Designing a minibinder against gamma-glutamylcyclotransferase YkqA

The target is gamma-glutamylcyclotransferase YkqA from Pseudomonadota.

Target sequence: MTADDLLHGEHFTYFAYGSCMNLASLSASLRCDAAPYFEGAARLDGYRLAFNYASLNEPVCCANIEPAAGAIVEGALYRLPMRMLDALERREGVHLGRYVRCAVEVRGTGRLRMHALTYRGAVTLDCEAAPSARYRDLLVRGLADAGVSAAYRDRTVAYMAGLRDRPPEMQ

Starting binder: GDEEAYRAFYEAVLRVMEEHARRSGSSSGSFSSSERARIYRVARRILKQGARVSGRSMESLASDPEFIDAAADYIANLDAEN

The predicted pose of the binder on its target:
């Protein structure tokens, strides 16, 4: 299953694990209320959340996912009309080579398995660094919006708190 | 060299951003010196990474209207980084 296979018809399924879990933030980027398209929390097995993607705006990192046996990522599942793909990909910087399309299999509400579009950083750092306070706050609210498990939320907050400041070469 | 490509790209991106700001009626279409410094830093990073990922030269990307437009839009909406 390629990411292109997911992008035909009138809708596509999108899995968000970063700031796009934040409903207000995603709605701003789509220039419409995204709430009607939210399908619930979802779980991605075999990946881990990593803060190894350098922010363009600040000397910090943003969320990314990497393959990791036995690990999980929780996030938000949306069923978006195809007309919103361009706005989503502008936010992801797809045309700039920032994030790239990735096809994944997630477990949604009721453990229903489905294929979803997500995005991964095209170029990552060898190390991880803490996100900005702004990005962390977006992500924490996004975890609540997505309805992820309390265990995942607590683990993610603790993980971010343990990350060091961005290395100087990123400045 | 790289410095020339960065400057050319920045100037092109800034012109597009200024034009969009004027058309929206939200401002006189000018940016403060601190805003321009931020735009330059981000544009430079966009160009460098775009060249790395695409395999295209910085000079080629810096003159590509579609890449310039995409960068201008992205910089205008930086608070929405993934």

All structures and outcomes described here are computed predictions, and none has been measured in an experiment.

Trial 1. Changing binder arginine 45 to lysine and asparagine 82 to histidine is predicted to boost binding. Lys45, in helix 2, keeps the arginine's packing and backbone hydrogen bond with target Leu56. At the binder's C-terminus, Asn82 only grazes the target, whereas His82 lies against target Glu92 and Tyr99, hydrogen-bonds to Glu92, and bonds through its backbone to Ser19 and Tyr135. A better-anchored terminus is a plausible cause, though neither change is tested alone. This design becomes the template.

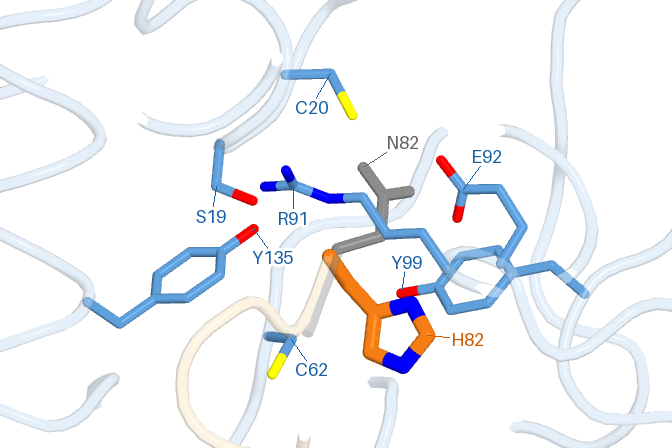
Asparagine 82 to histidine near target Ser19, Glu92, Tyr99 and Tyr135, with the old side chain gray, the new one orange and target residues blue. The close-ups each come from a single predicted structure, whose polar contacts are dashed; the text follows the consensus of the predictions, so the two can differ.

Trial 2. With binder arginine 38 changed to methionine and arginine 52 to glutamine, predicted binding is about the same. Met38 replaces a hydrogen bond to target Asn57 with packing, and Gln52 largely gives up the arginine's contact with target Val123. Neither helix 2 arginine appears essential, and the template stays as it is.

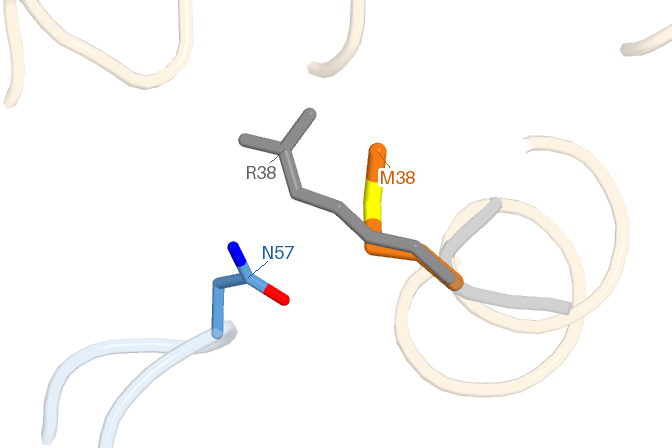
Arginine 38 to methionine beside target Asn57.

Trial 3. Binder isoleucine 46 to glycine, together with alanine 71 to isoleucine, gives a far poorer predicted binder. No reliable bound arrangement emerges. In the template, Ile46 rests against target Leu56 and Leu96, while Ala71 just reaches Leu96. Glycine removes a hydrophobic contact and tends to destabilize a helix, and isoleucine may be too large for position 71. Either could be responsible, and both are discarded.

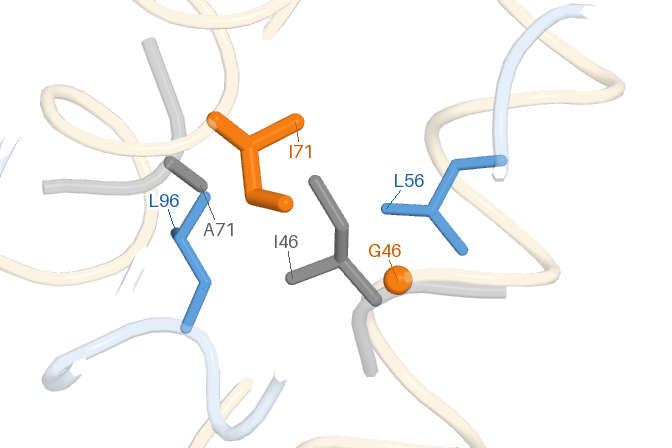
Isoleucine 46 to glycine and alanine 71 to isoleucine, with target Leu56 and Leu96.

Trial 4. The binder changes glutamine 49 to methionine, alanine 70 to glycine and leucine 78 to glutamine are predicted to diminish binding sharply. Gln49 hydrogen-bonds to target Tyr53, Arg98 and the Gly97 backbone; methionine retains the packing on Arg98 and Val123 but makes none of these bonds. In helix 4, Gly70 loses most of the alanine's contact with target His95 and Leu96, and Gln78 no longer holds against Leu56 and Asn57. Every change gives something up, so the blame cannot be divided. The template is retained.

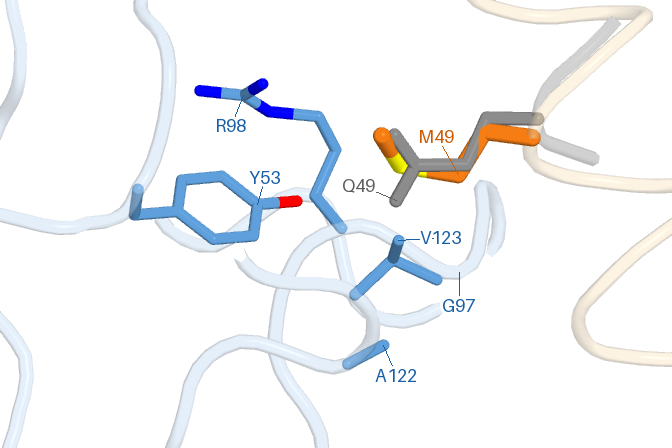
Glutamine 49 to methionine among target Tyr53, Gly97, Arg98 and Val123.

Trial 5. A design with binder valine 53 changed to isoleucine and phenylalanine 67 to leucine is expected to be a much weaker binder. Ile53 sits more fully against target Gly97 and Val123, and Leu67 still meets target Leu96. However, binder Gln49 loses its hold on Arg98 and Val123. The extra bulk at 53 may displace it from a turn away, or the aromatic ring at 67 may be needed to support the helices. Neither change is kept.

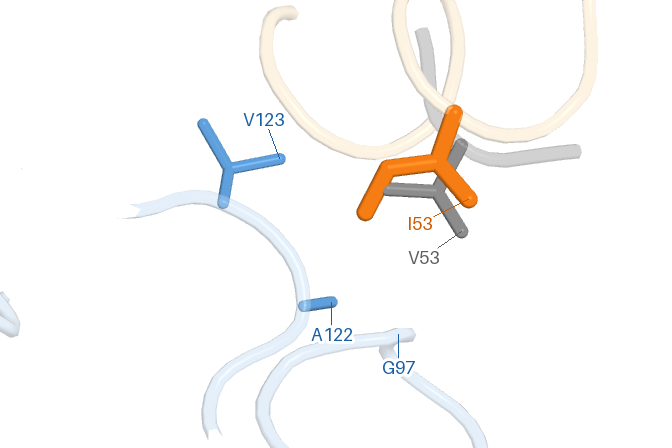
Valine 53 to isoleucine near target Gly97, Ala122 and Val123.

Trial 6. Changing binder isoleucine 46 to leucine and glutamate 66 to glutamine makes a design far inferior by the score. Leu46 still contacts target Leu56 and Leu96 and now reaches Arg98, while Gln66 drops a marginal contact with His95. Elsewhere, binder Gln49 stops packing against Arg98, Leu78 leaves Leu56, and Ala80 loses a backbone bond to Arg91. These scattered losses suggest that side-chain shape at 46 helps seat the binder, although the charge removed at 66 may also matter. The template stands.

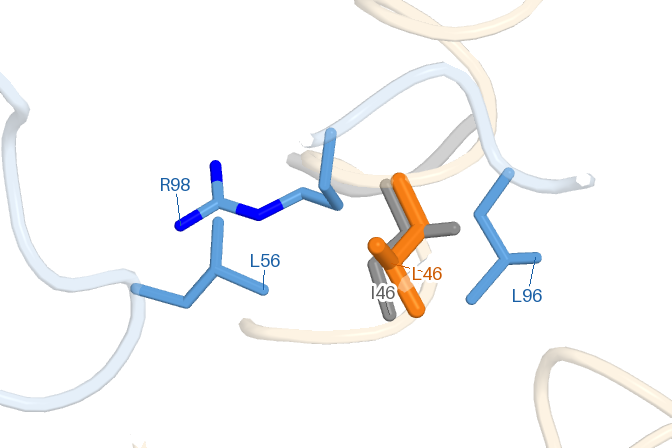
Isoleucine 46 to leucine beside target Leu56, Leu96 and Arg98.

Trial 7. When binder glycine 50 becomes tryptophan and leucine 78 becomes valine, the design is predicted to bind far more weakly. It has no dependable placement on the target. Gly50 lies just within reach of target Leu96, where an indole ring may have no room, and valine shortens a side chain that rests on target Leu56 and Asn57. This trial alone cannot separate the two effects, and the pair is dropped.

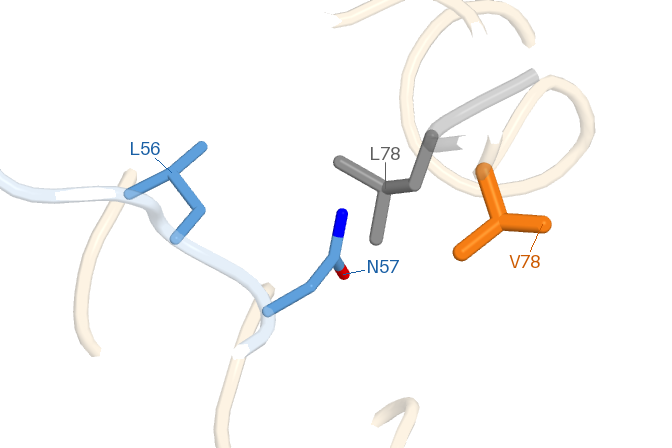
Leucine 78 to valine near target Leu56 and Asn57.

Trial 8. Binder alanine 70 to histidine, with glutamate 81 to valine, yields a better predicted binder. His70 keeps the contacts with target His95 and Leu96 and extends to Arg90, which now forms a salt bridge with binder Asp69. Val81 trades a hydrogen bond to target Ser55 and contact with Cys62 for packing against Arg91. Some hydrogen bonds elsewhere disappear, including that from binder Gln49 to target Tyr53, but closer engagement of the target's Arg90–Leu96 helix seems to outweigh them. Both changes enter the template.

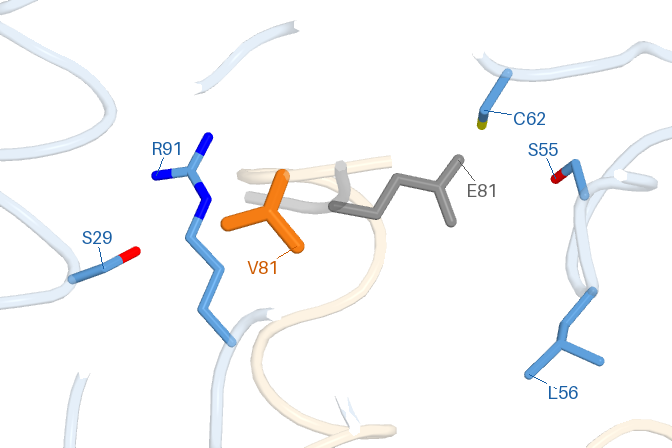
Glutamate 81 to valine, with target Ser55, Cys62 and Arg91.

Trial 9. The design carrying binder arginine 38 to glutamine, valine 42 to isoleucine and phenylalanine 67 to tyrosine is predicted to bind more tightly. Gln38 gives up the hydrogen bond to target Asn57, but the longer Ile42 now covers Asn57 as well as Leu56. Tyr67 preserves an aromatic ring against target Leu96. Fuller packing on the Leu56–Asn57 loop may explain the gain, though no change is isolated. All three are carried into the template.

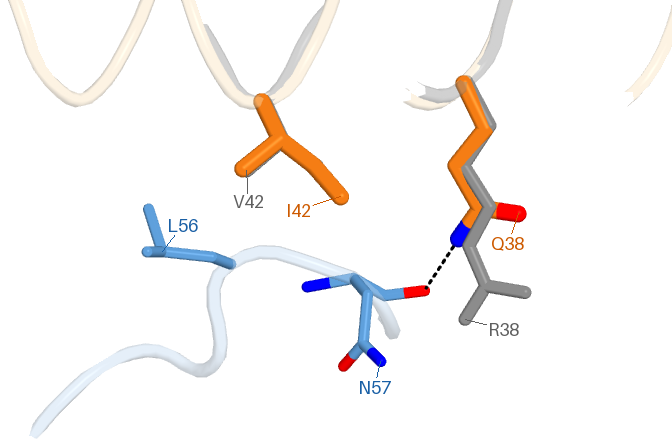
Valine 42 to isoleucine and arginine 38 to glutamine beside target Leu56 and Asn57.

Trial 10. Changing binder glycine 50 to alanine and aspartate 73 to proline is predicted to diminish binding greatly. The complex can no longer be modelled with confidence. Proline removes the salt bridge from Asp73 to target Arg90 and, lacking a backbone NH, probably distorts helix 4. Even a methyl group at 50 might also crowd the approach to target Leu96, but the proline obscures that question. The template is unchanged.

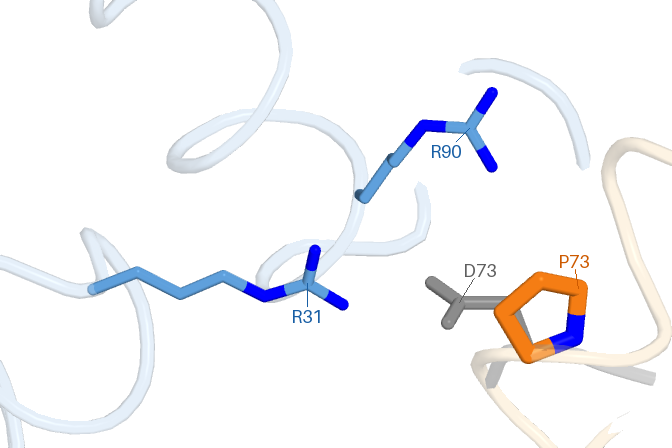
Aspartate 73 to proline, laid onto the template's pose, with target Arg31 and Arg90.

Trial 11. Binder arginine 52 to methionine and histidine 82 to arginine leave the design level with the template by the score. Met52 packs against target Val123 as the arginine does, suggesting that this contact needs no charge. Arg82 forms a salt bridge with target Glu92 and a hydrogen bond to the Arg91 backbone, but also brings its positive charge close to that of Arg91. Attraction and repulsion may cancel, and the changes are not adopted.

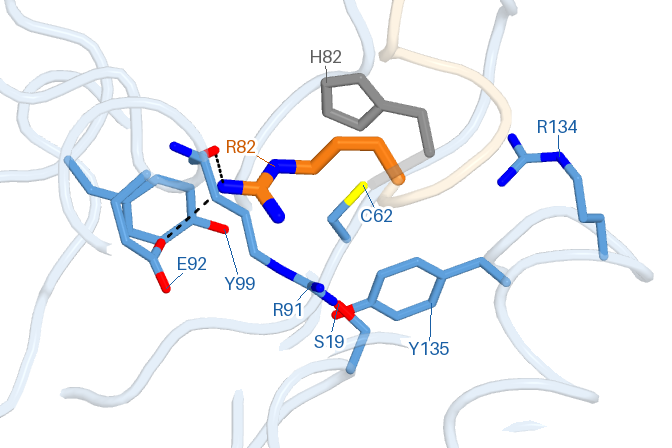
Histidine 82 to arginine among target Cys62, Arg91, Glu92 and Arg134.

Trial 12. With binder lysine 45 changed to serine and leucine 78 to valine, the design is expected to bind about as well as before. Ser45 loses the hydrogen bond to the target's Leu56 backbone and most of the packing there. Val78 still meets target Asn57, and binder Asp79 gains a hydrogen bond to that residue. The tolerance of valine here points to Trp50 as the likelier problem in trial 7, although the templates differ. Lys45 and Leu78 remain.

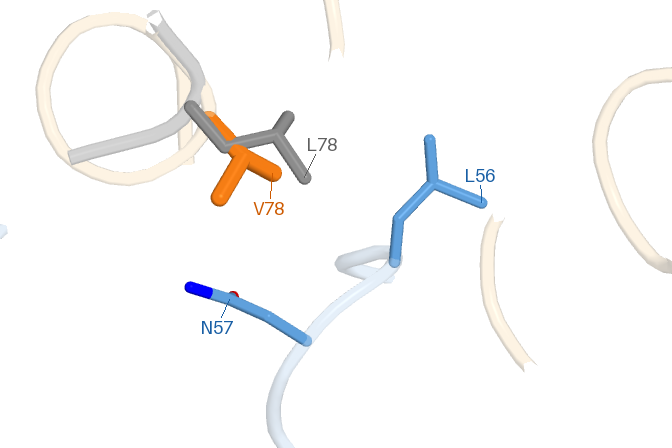
Leucine 78 to valine, with target Leu56 and Asn57.

Trial 13. Binder glutamine 38 to histidine, isoleucine 42 to valine and glycine 50 to phenylalanine together give a much poorer predicted binder. His38 packs and hydrogen-bonds with target Asn57, Val42 withdraws to Leu56 alone, and Phe50 presses on target Leu96 and Gly97. The contacts do not explain so large a loss. Valine 42 is present in earlier templates, whereas every design with a side chain at 50 fares badly, so crowding there is a reasonable suspicion. None of the changes is kept.

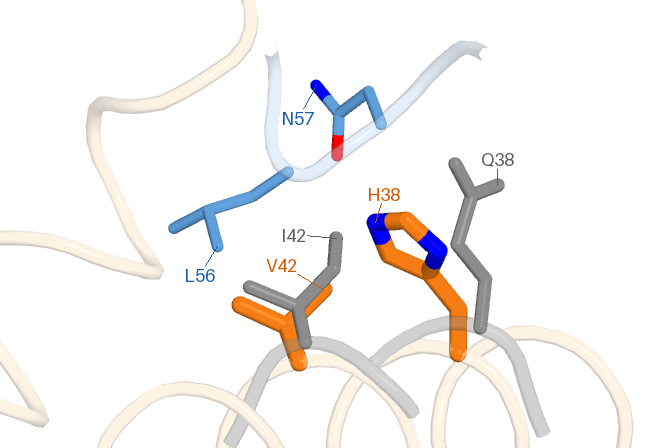
Isoleucine 42 to valine and glutamine 38 to histidine near target Leu56 and Asn57.

Trial 14. Changing binder tyrosine 74 to arginine and aspartate 79 to glutamate produces what is expected to be a far weaker binder. No trustworthy bound structure results. Tyr74 spans target Leu56, Gly93, Leu96 and Arg98, so arginine would put a positive charge between leucines and beside another arginine. That seems more disruptive than lengthening Asp79, which bonds to target Arg134 through its backbone. The template is retained.

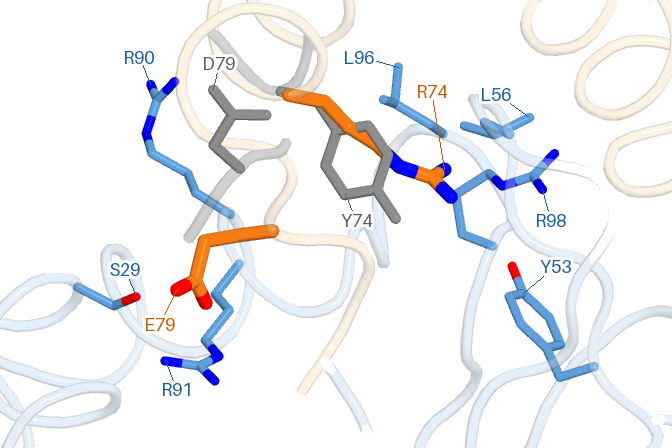
Tyrosine 74 to arginine and aspartate 79 to glutamate, laid onto the template's pose, with target Leu56, Arg90, Leu96 and Arg98.

Trial 15. Predicted binding is essentially unchanged by binder isoleucine 42 to tyrosine and aspartate 73 to tryptophan. Tyr42 keeps the packing on target Leu56 and Asn57 and adds a hydrogen bond to Asn57. Trp73 lies against target Arg90 and Arg91, while the salt bridges from binder positions 69 and 73 to Arg90 vanish and binder Asp79 gains one with target Arg134. Gains appear to balance losses, which suggests that the lost charge alone does not account for trial 10. The template stays.

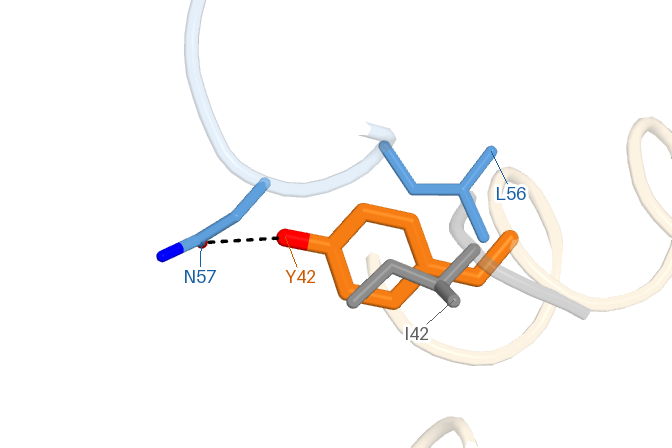
Isoleucine 42 to tyrosine beside target Leu56 and Asn57.

Trial 16. Binder tyrosine 67 to histidine, combined with tyrosine 74 to leucine, is far inferior by the score. His67 still touches target Leu96, but with a smaller, more polar ring. Leu74 keeps contact with target Leu56 and Leu96 yet falls short of Gly93 and Arg98, and new hydrogen bonds from binder Gln49 and His82 do not compensate. Read with trial 14, this suggests that position 74 needs a broad ring rather than hydrophobicity alone, though His67 may share the blame. Both changes are discarded.

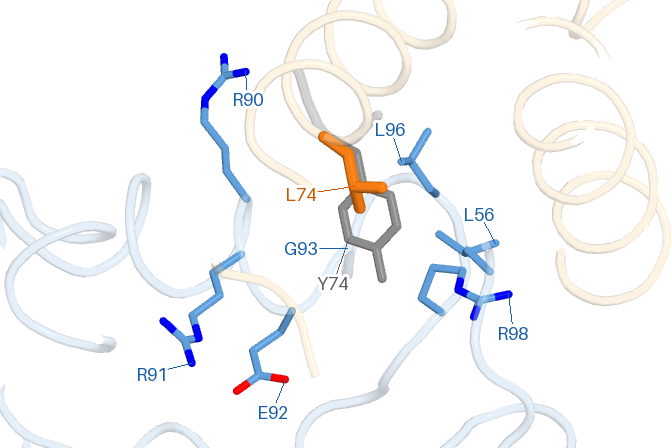
Tyrosine 74 to leucine among target Leu56, Gly93, Leu96 and Arg98.

The best design is the template from trial 9, which carries Gln38, Ile42, Lys45, Tyr67, His70, Val81 and His82. It is a far better predicted binder than the start, and its interface is modelled with confidence.

Final binder: GDEEAYRAFYEAVLRVMEEHARRSGSSSGSFSSSERAQIYRIARKILKQGARVSGRSMESLASDPEYIDHAADYIANLDAVH

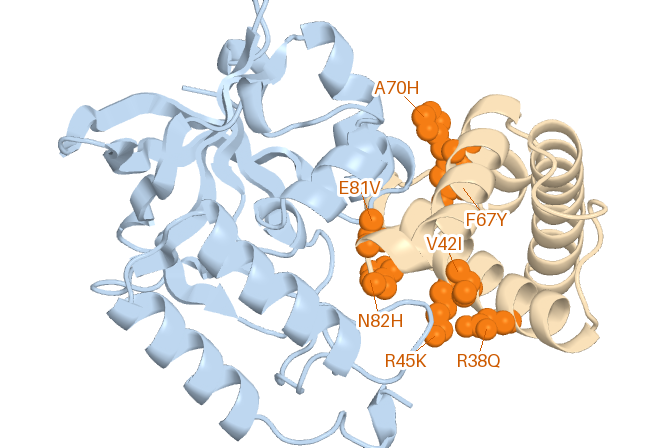
The final complex, with the target pale blue, the binder pale orange and the side chains that differ from the start as orange spheres.

The predictions favor a binder that uses helices 2 and 4 to enclose target Leu56 and Leu96 with closely fitted side chains. On the binder, that means isoleucine at 46, tyrosine at 74, phenylalanine or tyrosine at 67, and isoleucine or tyrosine at 42 to cover target Asn57 as well. Beside this core, they favor Gln49 for its hydrogen bonds to target Gly97 and Arg98, a compact valine at 53, and glycine at 50.

Along the target helix, the predictions favor binder His70 and Val81 against Arg90 and Arg91, with either aspartate or tryptophan at binder position 73. Histidine or arginine suits the terminus at 82, and positions 38, 45, 52 and 78 accept some variation. The changes to avoid are added bulk at 50, altered shape at 46, loss of the large rings at 67 and 74, loss of hydrogen bonding at 49, and new glycines or prolines within the contact helices. Because every trial combines changes, each of these preferences remains an inference.